The target was an HPF/RaiA family ribosome-associated protein from a Gemmatimonadota bacterium. Its site comprised the face and edge of a β-sheet, an adjoining loop and part of a neighboring helix, and the binder was a nanobody of 125 residues. All structures were model-generated, and all outcomes were predicted from them rather than measured.

Target sequence: MIPTRITAHGCEISSTVRTQAEGLAQRWPRFDPAVMEVSFVFGMEGRDHTSEAIVSRRRRQAVVASGQGPDFRVALDDLDCHMRRILRKDRQKRKDYRNS

Starting nanobody: DVQLVESGGGLVNPGGSLRLSCAASGRTISSDSMGWFRQAPGKEREFVVAITWGGITSDAVSLEGRFTISRDNAKNTVYLQINSLRPEDTAVYYCASVRRRGAYPFGDEDNYDYWGQGTLVTVSS

The predicted pose of the binder on its target:
Amino acid sequence: MIPTRITAHGCEISSTVRTQAEGLAQRWPRFDPAVMEVSFVFGMEGRDHTSEAIVSRRRRQAVVASGQGPDFRVALDDLDCHMRRILRKDRQKRKDYRNS
Amino acid sequence: DVQLVESGGGLVNPGGSLRLSCAASGRTISSDSMGWFRQAPGKEREFVVAITWGGITSDAVSLEGRFTISRDNAKNTVYLQINSLRPEDTAVYYCASVRRRGAYPFGDEDNYDYWGQGTLVTVSS
């Protein structure tokens, strides 16, 4: 199981939102098996609900993604979309080593 | 858009500690991810540590946790605490920023849009 940490800044999150976040963290290794740990931060920017995640990886640099929306469920869906895309793409980029 | 100015570099003895500052001007950086990079003489610039706009930090694994980033949004400033300094830490240290966006690799310098001019840290041998 992927260790998952959840923090809220100036807001409260429901058990449903917490469960959704934990579920995302357990599914993200499907896109990059190097995933070791996930941290989420929830917050508010004006009326927008924000979510952010950083994903720690074995022997690879971390990936950060964010999402926002009219509630935290939508913010997490937005975040998930960005995270899945970058996990697939960044894995391929790292394997292709470029000459400096 | 934003200007970043590093300060606090200088000559230190091995085993010592140093705190670098990165002052931002032109706009607030509260919605930016901020990173520290360094370049030793004759080497490529490398990632040291970064902090997200949400306050999550991540550092280069090879640096063994000796580098700690912090931010003070009220002062529009980011700090780098360097502990247990070694001669190999001798480098020019750069502060960099990127505005919040969808997703990116955290330690990849190509993702940072704004850069300071750097501050030199020299660790005597």

The starting design engaged the site through two complementarity-determining regions. In CDR2, T52, W53 and the backbone of G54 formed hydrogen bonds with target E52, while I56 lay across the sheet. In CDR3, R100 formed a salt bridge with target E45, and the backbone that followed paired with target S66, V64 and A62. Each round was built on, and compared with, the best design so far, termed the reference.

Round 1 combined the CDR3 replacements G102L and F106R and was disfavored by the calculation. In the reference, G102 paired its backbone with target S66, while F106 paired with target A62 and covered target I54, A62 and V64. The variant could not be placed reliably. A charge on this nonpolar patch and added bulk at position 102 were both plausible causes.

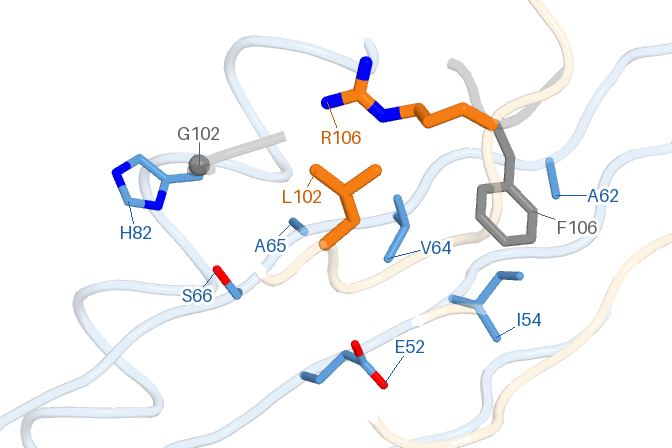
G102L and F106R overlaid on the earlier pose, with old side chains in gray, new ones in orange, and target residues including I54, V64 and S66 in blue. In every panel, a dashed line is a polar contact in that particular model; the description keeps to bonds found in a majority of the models.

Round 2 introduced D108F, later in CDR3, and the calculation showed no clear preference. The aspartate had only grazed target Q61, and the phenylalanine made similarly marginal contact with target K93. The ring apparently found little surface to bury, and the starting design remained the reference.

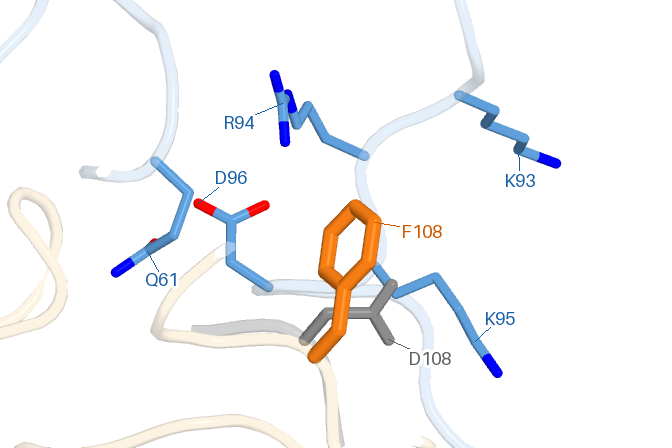
D108F with target Q61 and the stretch from K93 to D96.

In round 3, I56Q in CDR2 and G102S in CDR3 were together strongly favored. I56 had rested against target S39, V41, E52 and I54. Glutamine kept the packing with S39, V41 and I54 and added hydrogen bonds to target E52 and to both the side chain and backbone of target S39. An amide on a short aliphatic stem probably suited this partly polar surface better than a pure hydrocarbon. S102 preserved the backbone pairing with target S66 and also reached target H82 on the helix. The contributions could not be separated, and both replacements were carried forward.

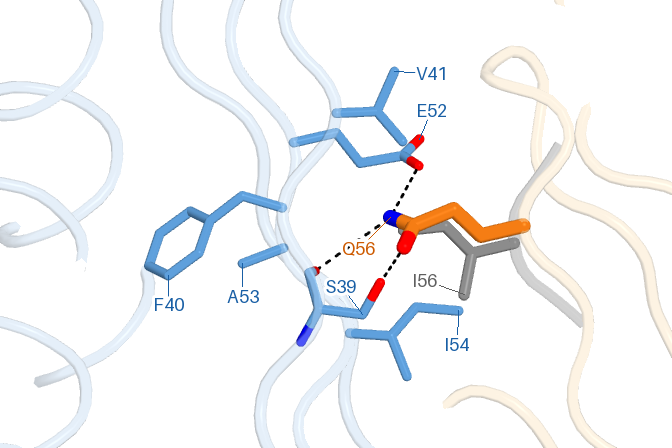
I56Q with target S39, V41, E52 and I54.

Round 4 paired T52L in CDR2 with D108W in CDR3, a combination strongly disfavored by the calculation. Binder T52 had packed against target E52 and hydrogen-bonded to it, and in this reference the backbone of D108 bonded to target Q61. No dependable arrangement emerged for the variant. Leucine lacks the hydroxyl with which threonine can engage a carboxylate, although the tryptophan may also have contributed.

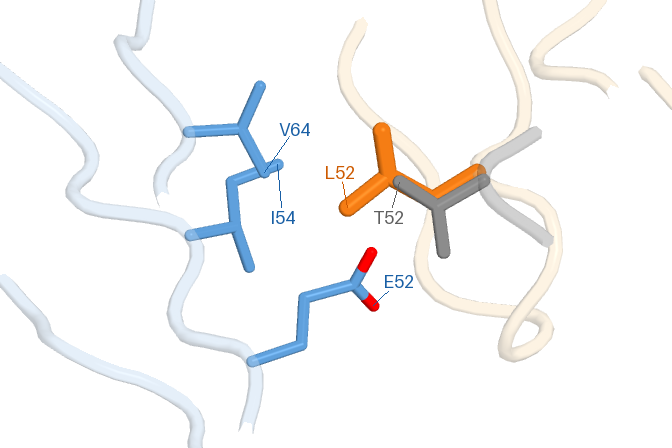
Binder T52L with target E52, I54 and V64.

Round 5 made the single CDR3 replacement P105N, which the calculation strongly favored. Proline had leaned on target I86 in the helix, whereas asparagine packed against target V63 in the strand and formed a hydrogen bond with target D90. The gain may have come from these contacts, from releasing the constraint that proline places on the backbone, or from both. N105 became part of the reference.

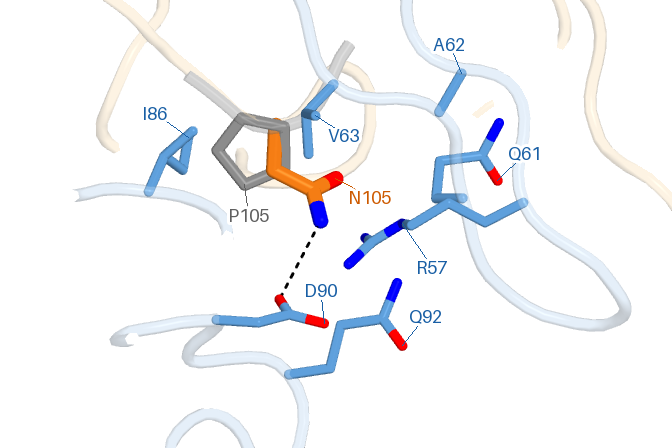
P105N with target V63, I86 and D90.

The CDR3 replacements N105D and G107D followed in round 6 and were disfavored. Although aspartate has nearly the shape of asparagine, D105 set a negative charge beside target D90 where there had been a hydrogen bond. D107 packed against target Q61, which glycine had scarcely reached, and the backbone of binder D59 gained a bond to the same residue. Charge repulsion plausibly outweighed these additions, and neither replacement was kept.

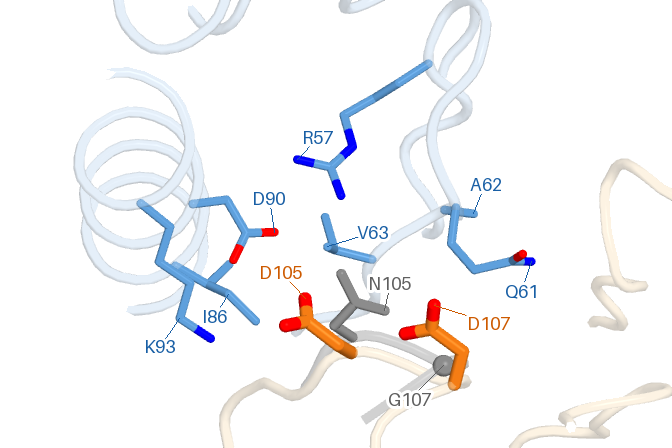
N105D and G107D with target Q61, V63 and D90.

Round 7 tested R100Y and F106Y in CDR3, and the calculation strongly disfavored the pair. Y100 gave up the salt bridge with target E45 for packing and a hydrogen bond at target S66. Y106 still covered target I54, A62 and V64 but lost its backbone pairing with A62, and binder N105 lost its bond to target D90. These losses suggested a less well seated loop, without showing which tyrosine was responsible.

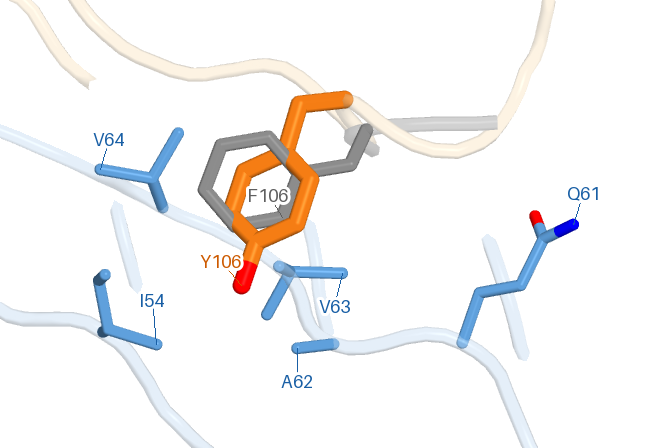
F106Y with target I54, A62 and V64.

In round 8, G54L in CDR2 and A103D in CDR3 were strongly disfavored. Leucine packed against target V41 and E52, which glycine had only brushed. A103 had fitted against target A65, H82 and I86, between strand and helix; aspartate lost the H82 contact but formed a salt bridge with target R85. The cost of stripping water from a carboxylate in this largely nonpolar space may have exceeded that benefit, though the leucine could have shared the blame.

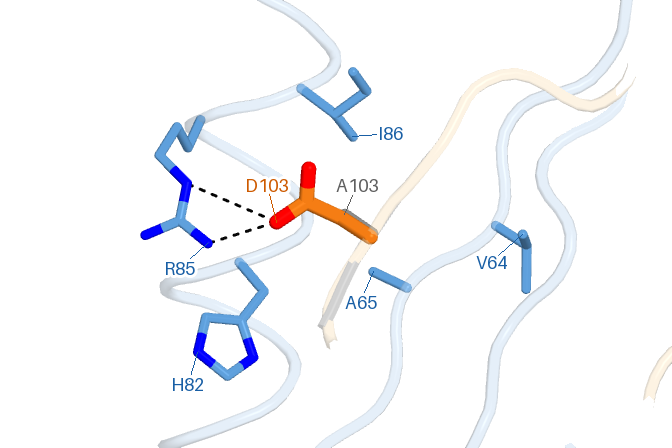
A103D with target A65, H82, R85 and I86.

Round 9 brought together T52P in CDR2 and R100F in CDR3 and was strongly disfavored by the calculation. The replacements removed the hydroxyl that had bonded to target E52 and the positive charge that had paired with target E45. The variant's position was too uncertain for new contacts to be read, so the importance of these acidic partners remained an inference.

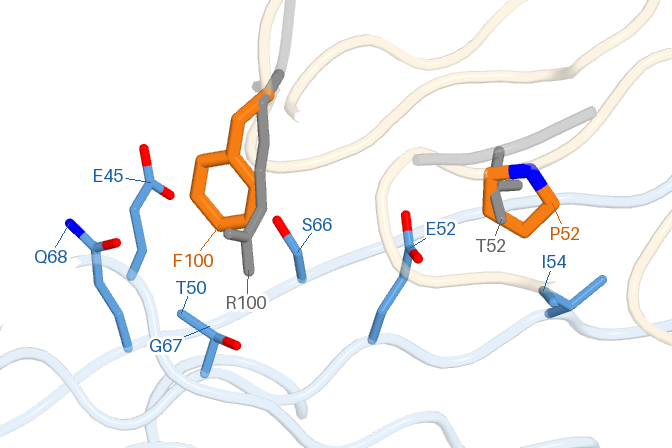
Binder T52P and R100F with target E45, E52, I54 and S66.

For round 10, G54R in CDR2 was combined with N105S in CDR3, and the variant was disfavored. Arginine stretched across target V41, G43 and E52 and hydrogen-bonded to target T50 and the backbone of target M44. Serine bonded to target Q61 but surrendered the asparagine's contacts with target V63 and D90. Either that loss or the removal of glycine could have offset the broader CDR2 footprint.

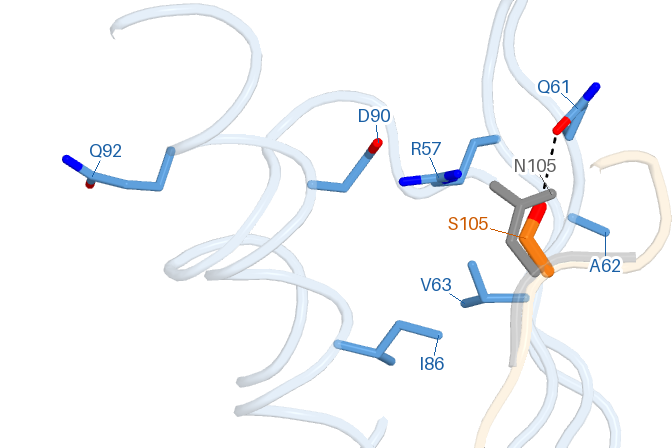
N105S with target Q61, V63 and D90.

Round 11 examined G54H alone, which the calculation disfavored. Histidine turned the glycine's glancing contacts with target V41 and E52 into packing, so the contacts did not explain the result. Since the leucine and arginine variants had also fared worse, the CDR2 loop may have depended on the small size or backbone freedom of glycine, which was retained.

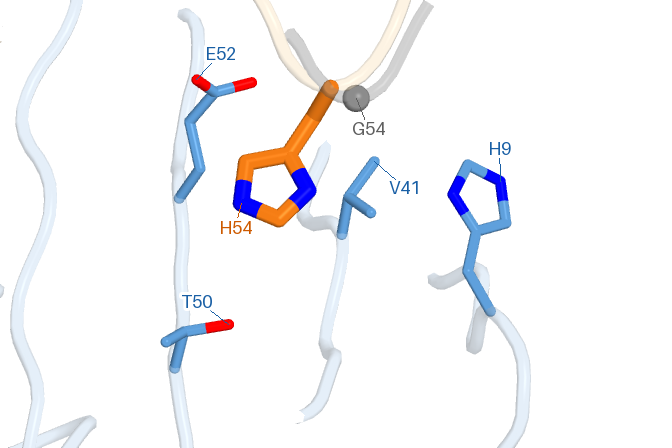
G54H with target H9, V41, T50 and E52.

In round 12, D108W was made by itself and was disfavored. The aspartate had no persistent target partner in this reference, whereas tryptophan lay against target I86, K89, D90 and K93. This added packing offered no evident reason for the decline, although a large ring may have been a poor match for so charged a surface.

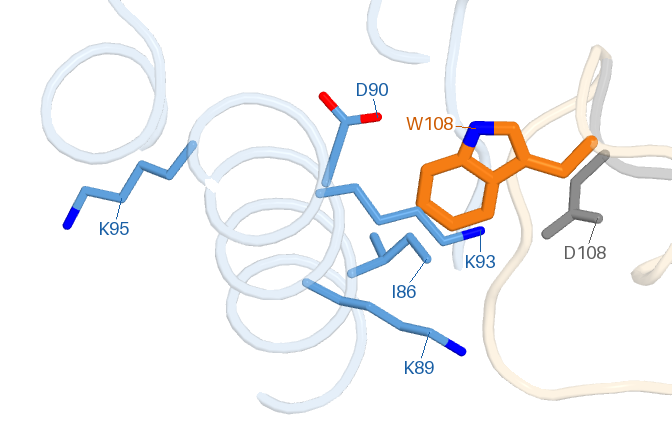
D108W with target I86, K89, D90 and K93.

Round 13 joined S58G in CDR2 to D108S in CDR3, and the calculation strongly disfavored the result. Glycine lost the serine's faint contacts with target Q61 and A62, position 108 stayed free of lasting contacts, and binder R100 gained a hydrogen bond to target Q68. Such small differences did not account for so large an effect, and the reference stood.

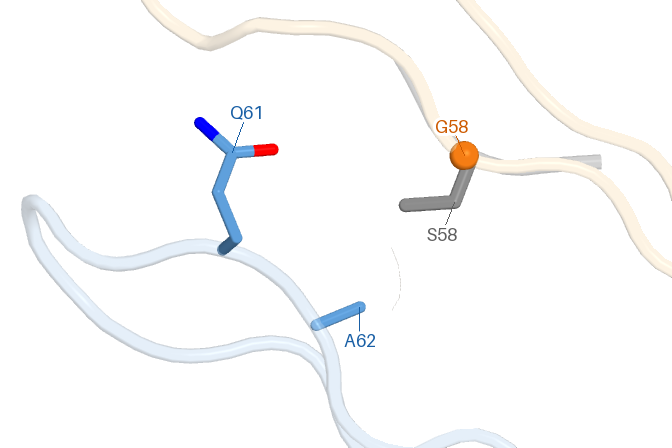
S58G with target Q61 and A62.

The round 14 replacements, R101H and N105H in CDR3, were strongly disfavored. H101 kept the backbone bond to target S66. H105 still bonded to target D90 but packed against target I86 and D90 instead of V63. Elsewhere, binder G107 gained a backbone bond to target Q61, and binder T52 lost contact with target I54. Neither histidine was tested alone, but proline, aspartate, serine and histidine at position 105 all lacked the V63 packing, which suggested that it mattered.

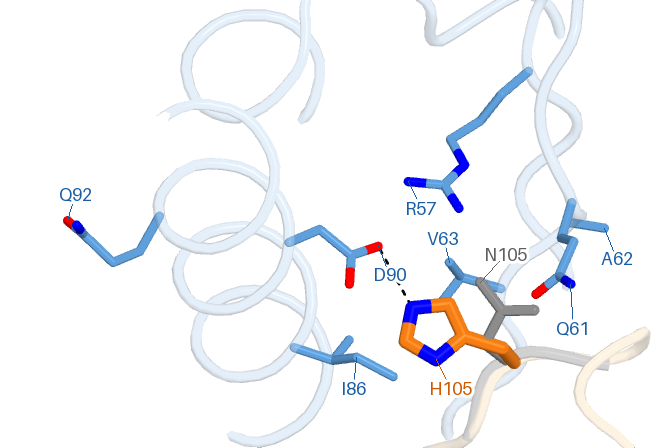
N105H with target V63, I86 and D90.

Round 15 introduced S58Q in CDR2 and Y104L in CDR3 and was favored by the calculation. Where serine had only skimmed the target, the longer glutamine packed against target I54 and A62. Leucine preserved the tyrosine's packing and backbone pairing with target V64, so an aromatic ring appeared dispensable there. Binder F106 gained contact with target V63, while binder A103 lost contact with target H82. Fuller coverage of the nonpolar patch was a reasonable explanation for the joint gain, and both replacements entered the reference.

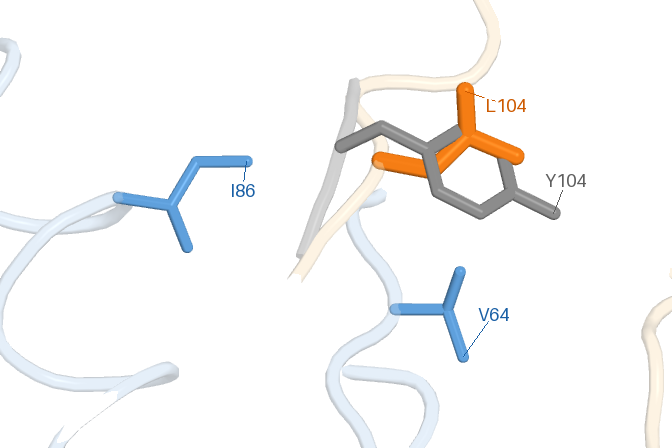
Y104L with target V64 and I86.

Round 16 tested T52S in CDR2, which was neither clearly favored nor disfavored. Serine kept the hydrogen bond to target E52 but lost the threonine's packing against target E52, I54 and V64. Binder Q58 gained a bond to target S56, and binder F106 lost contact with target V63. Set beside the leucine and proline variants, this suggested that the hydroxyl mattered more than the methyl group. T52 was retained.

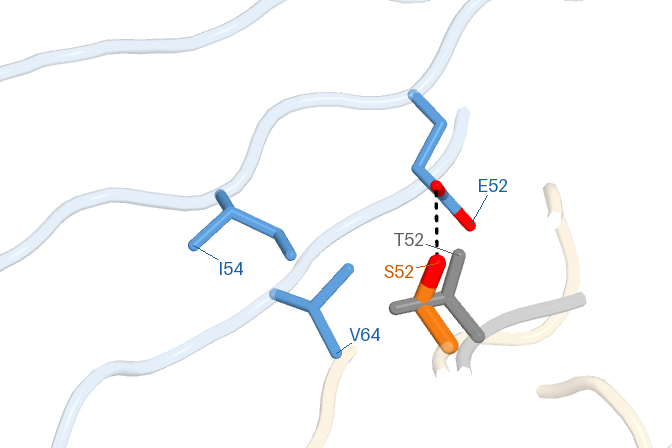
Binder T52S with target E52, I54 and V64.

The best design overall was that of round 15, carrying I56Q, S58Q, G102S, Y104L and P105N. The calculation strongly favored it over the starting nanobody, and its interface was predicted with confidence.

Final nanobody: DVQLVESGGGLVNPGGSLRLSCAASGRTISSDSMGWFRQAPGKEREFVVAITWGGQTQDAVSLEGRFTISRDNAKNTVYLQINSLRPEDTAVYYCASVRRRSALNFGDEDNYDYWGQGTLVTVSS

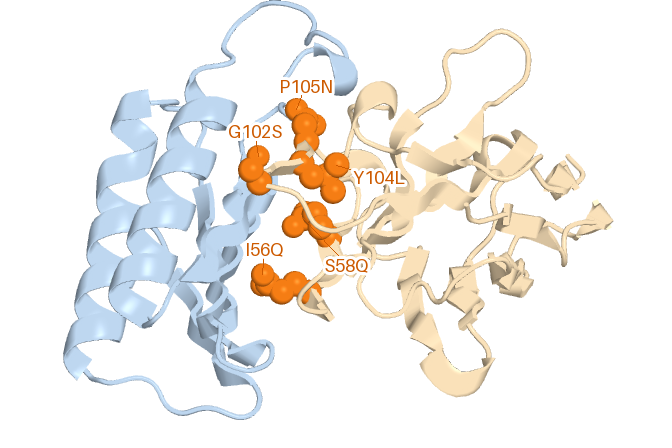
The final complex, with the target in pale blue, the binder in pale orange and side chains that differed from the start as orange spheres.

Taken together, the predictions favored a binder whose CDR3 backbone paired with target A62, V64 and S66. Along that stretch, the preferred design had small residues at 102 and 103 facing the helix, leucine at 104, and phenylalanine at 106 over the nonpolar patch around target I54, with R100 opposite target E45. Asparagine was the best residue tried at 105, where its packing against target V63 persisted in the final model although its bond to target D90 did not. In CDR2, the predictions favored a small hydroxyl-bearing residue at 52, glycine at 54 and glutamine at 56, all engaging target E52, together with glutamine at 58 against target I54 and A62.

The calculation disfavored histidine at binder position 54 and tryptophan at 108. Less directly, through paired replacements, it argued against acidic residues at 103 or 105, glycine at 58, and loss of the hydroxyl at 52, the arginine at 100 or the phenylalanine at 106. Larger side chains often added contacts without improving predicted binding, and the favored designs were those that preserved the backbone pairing while matching the polarity of each patch.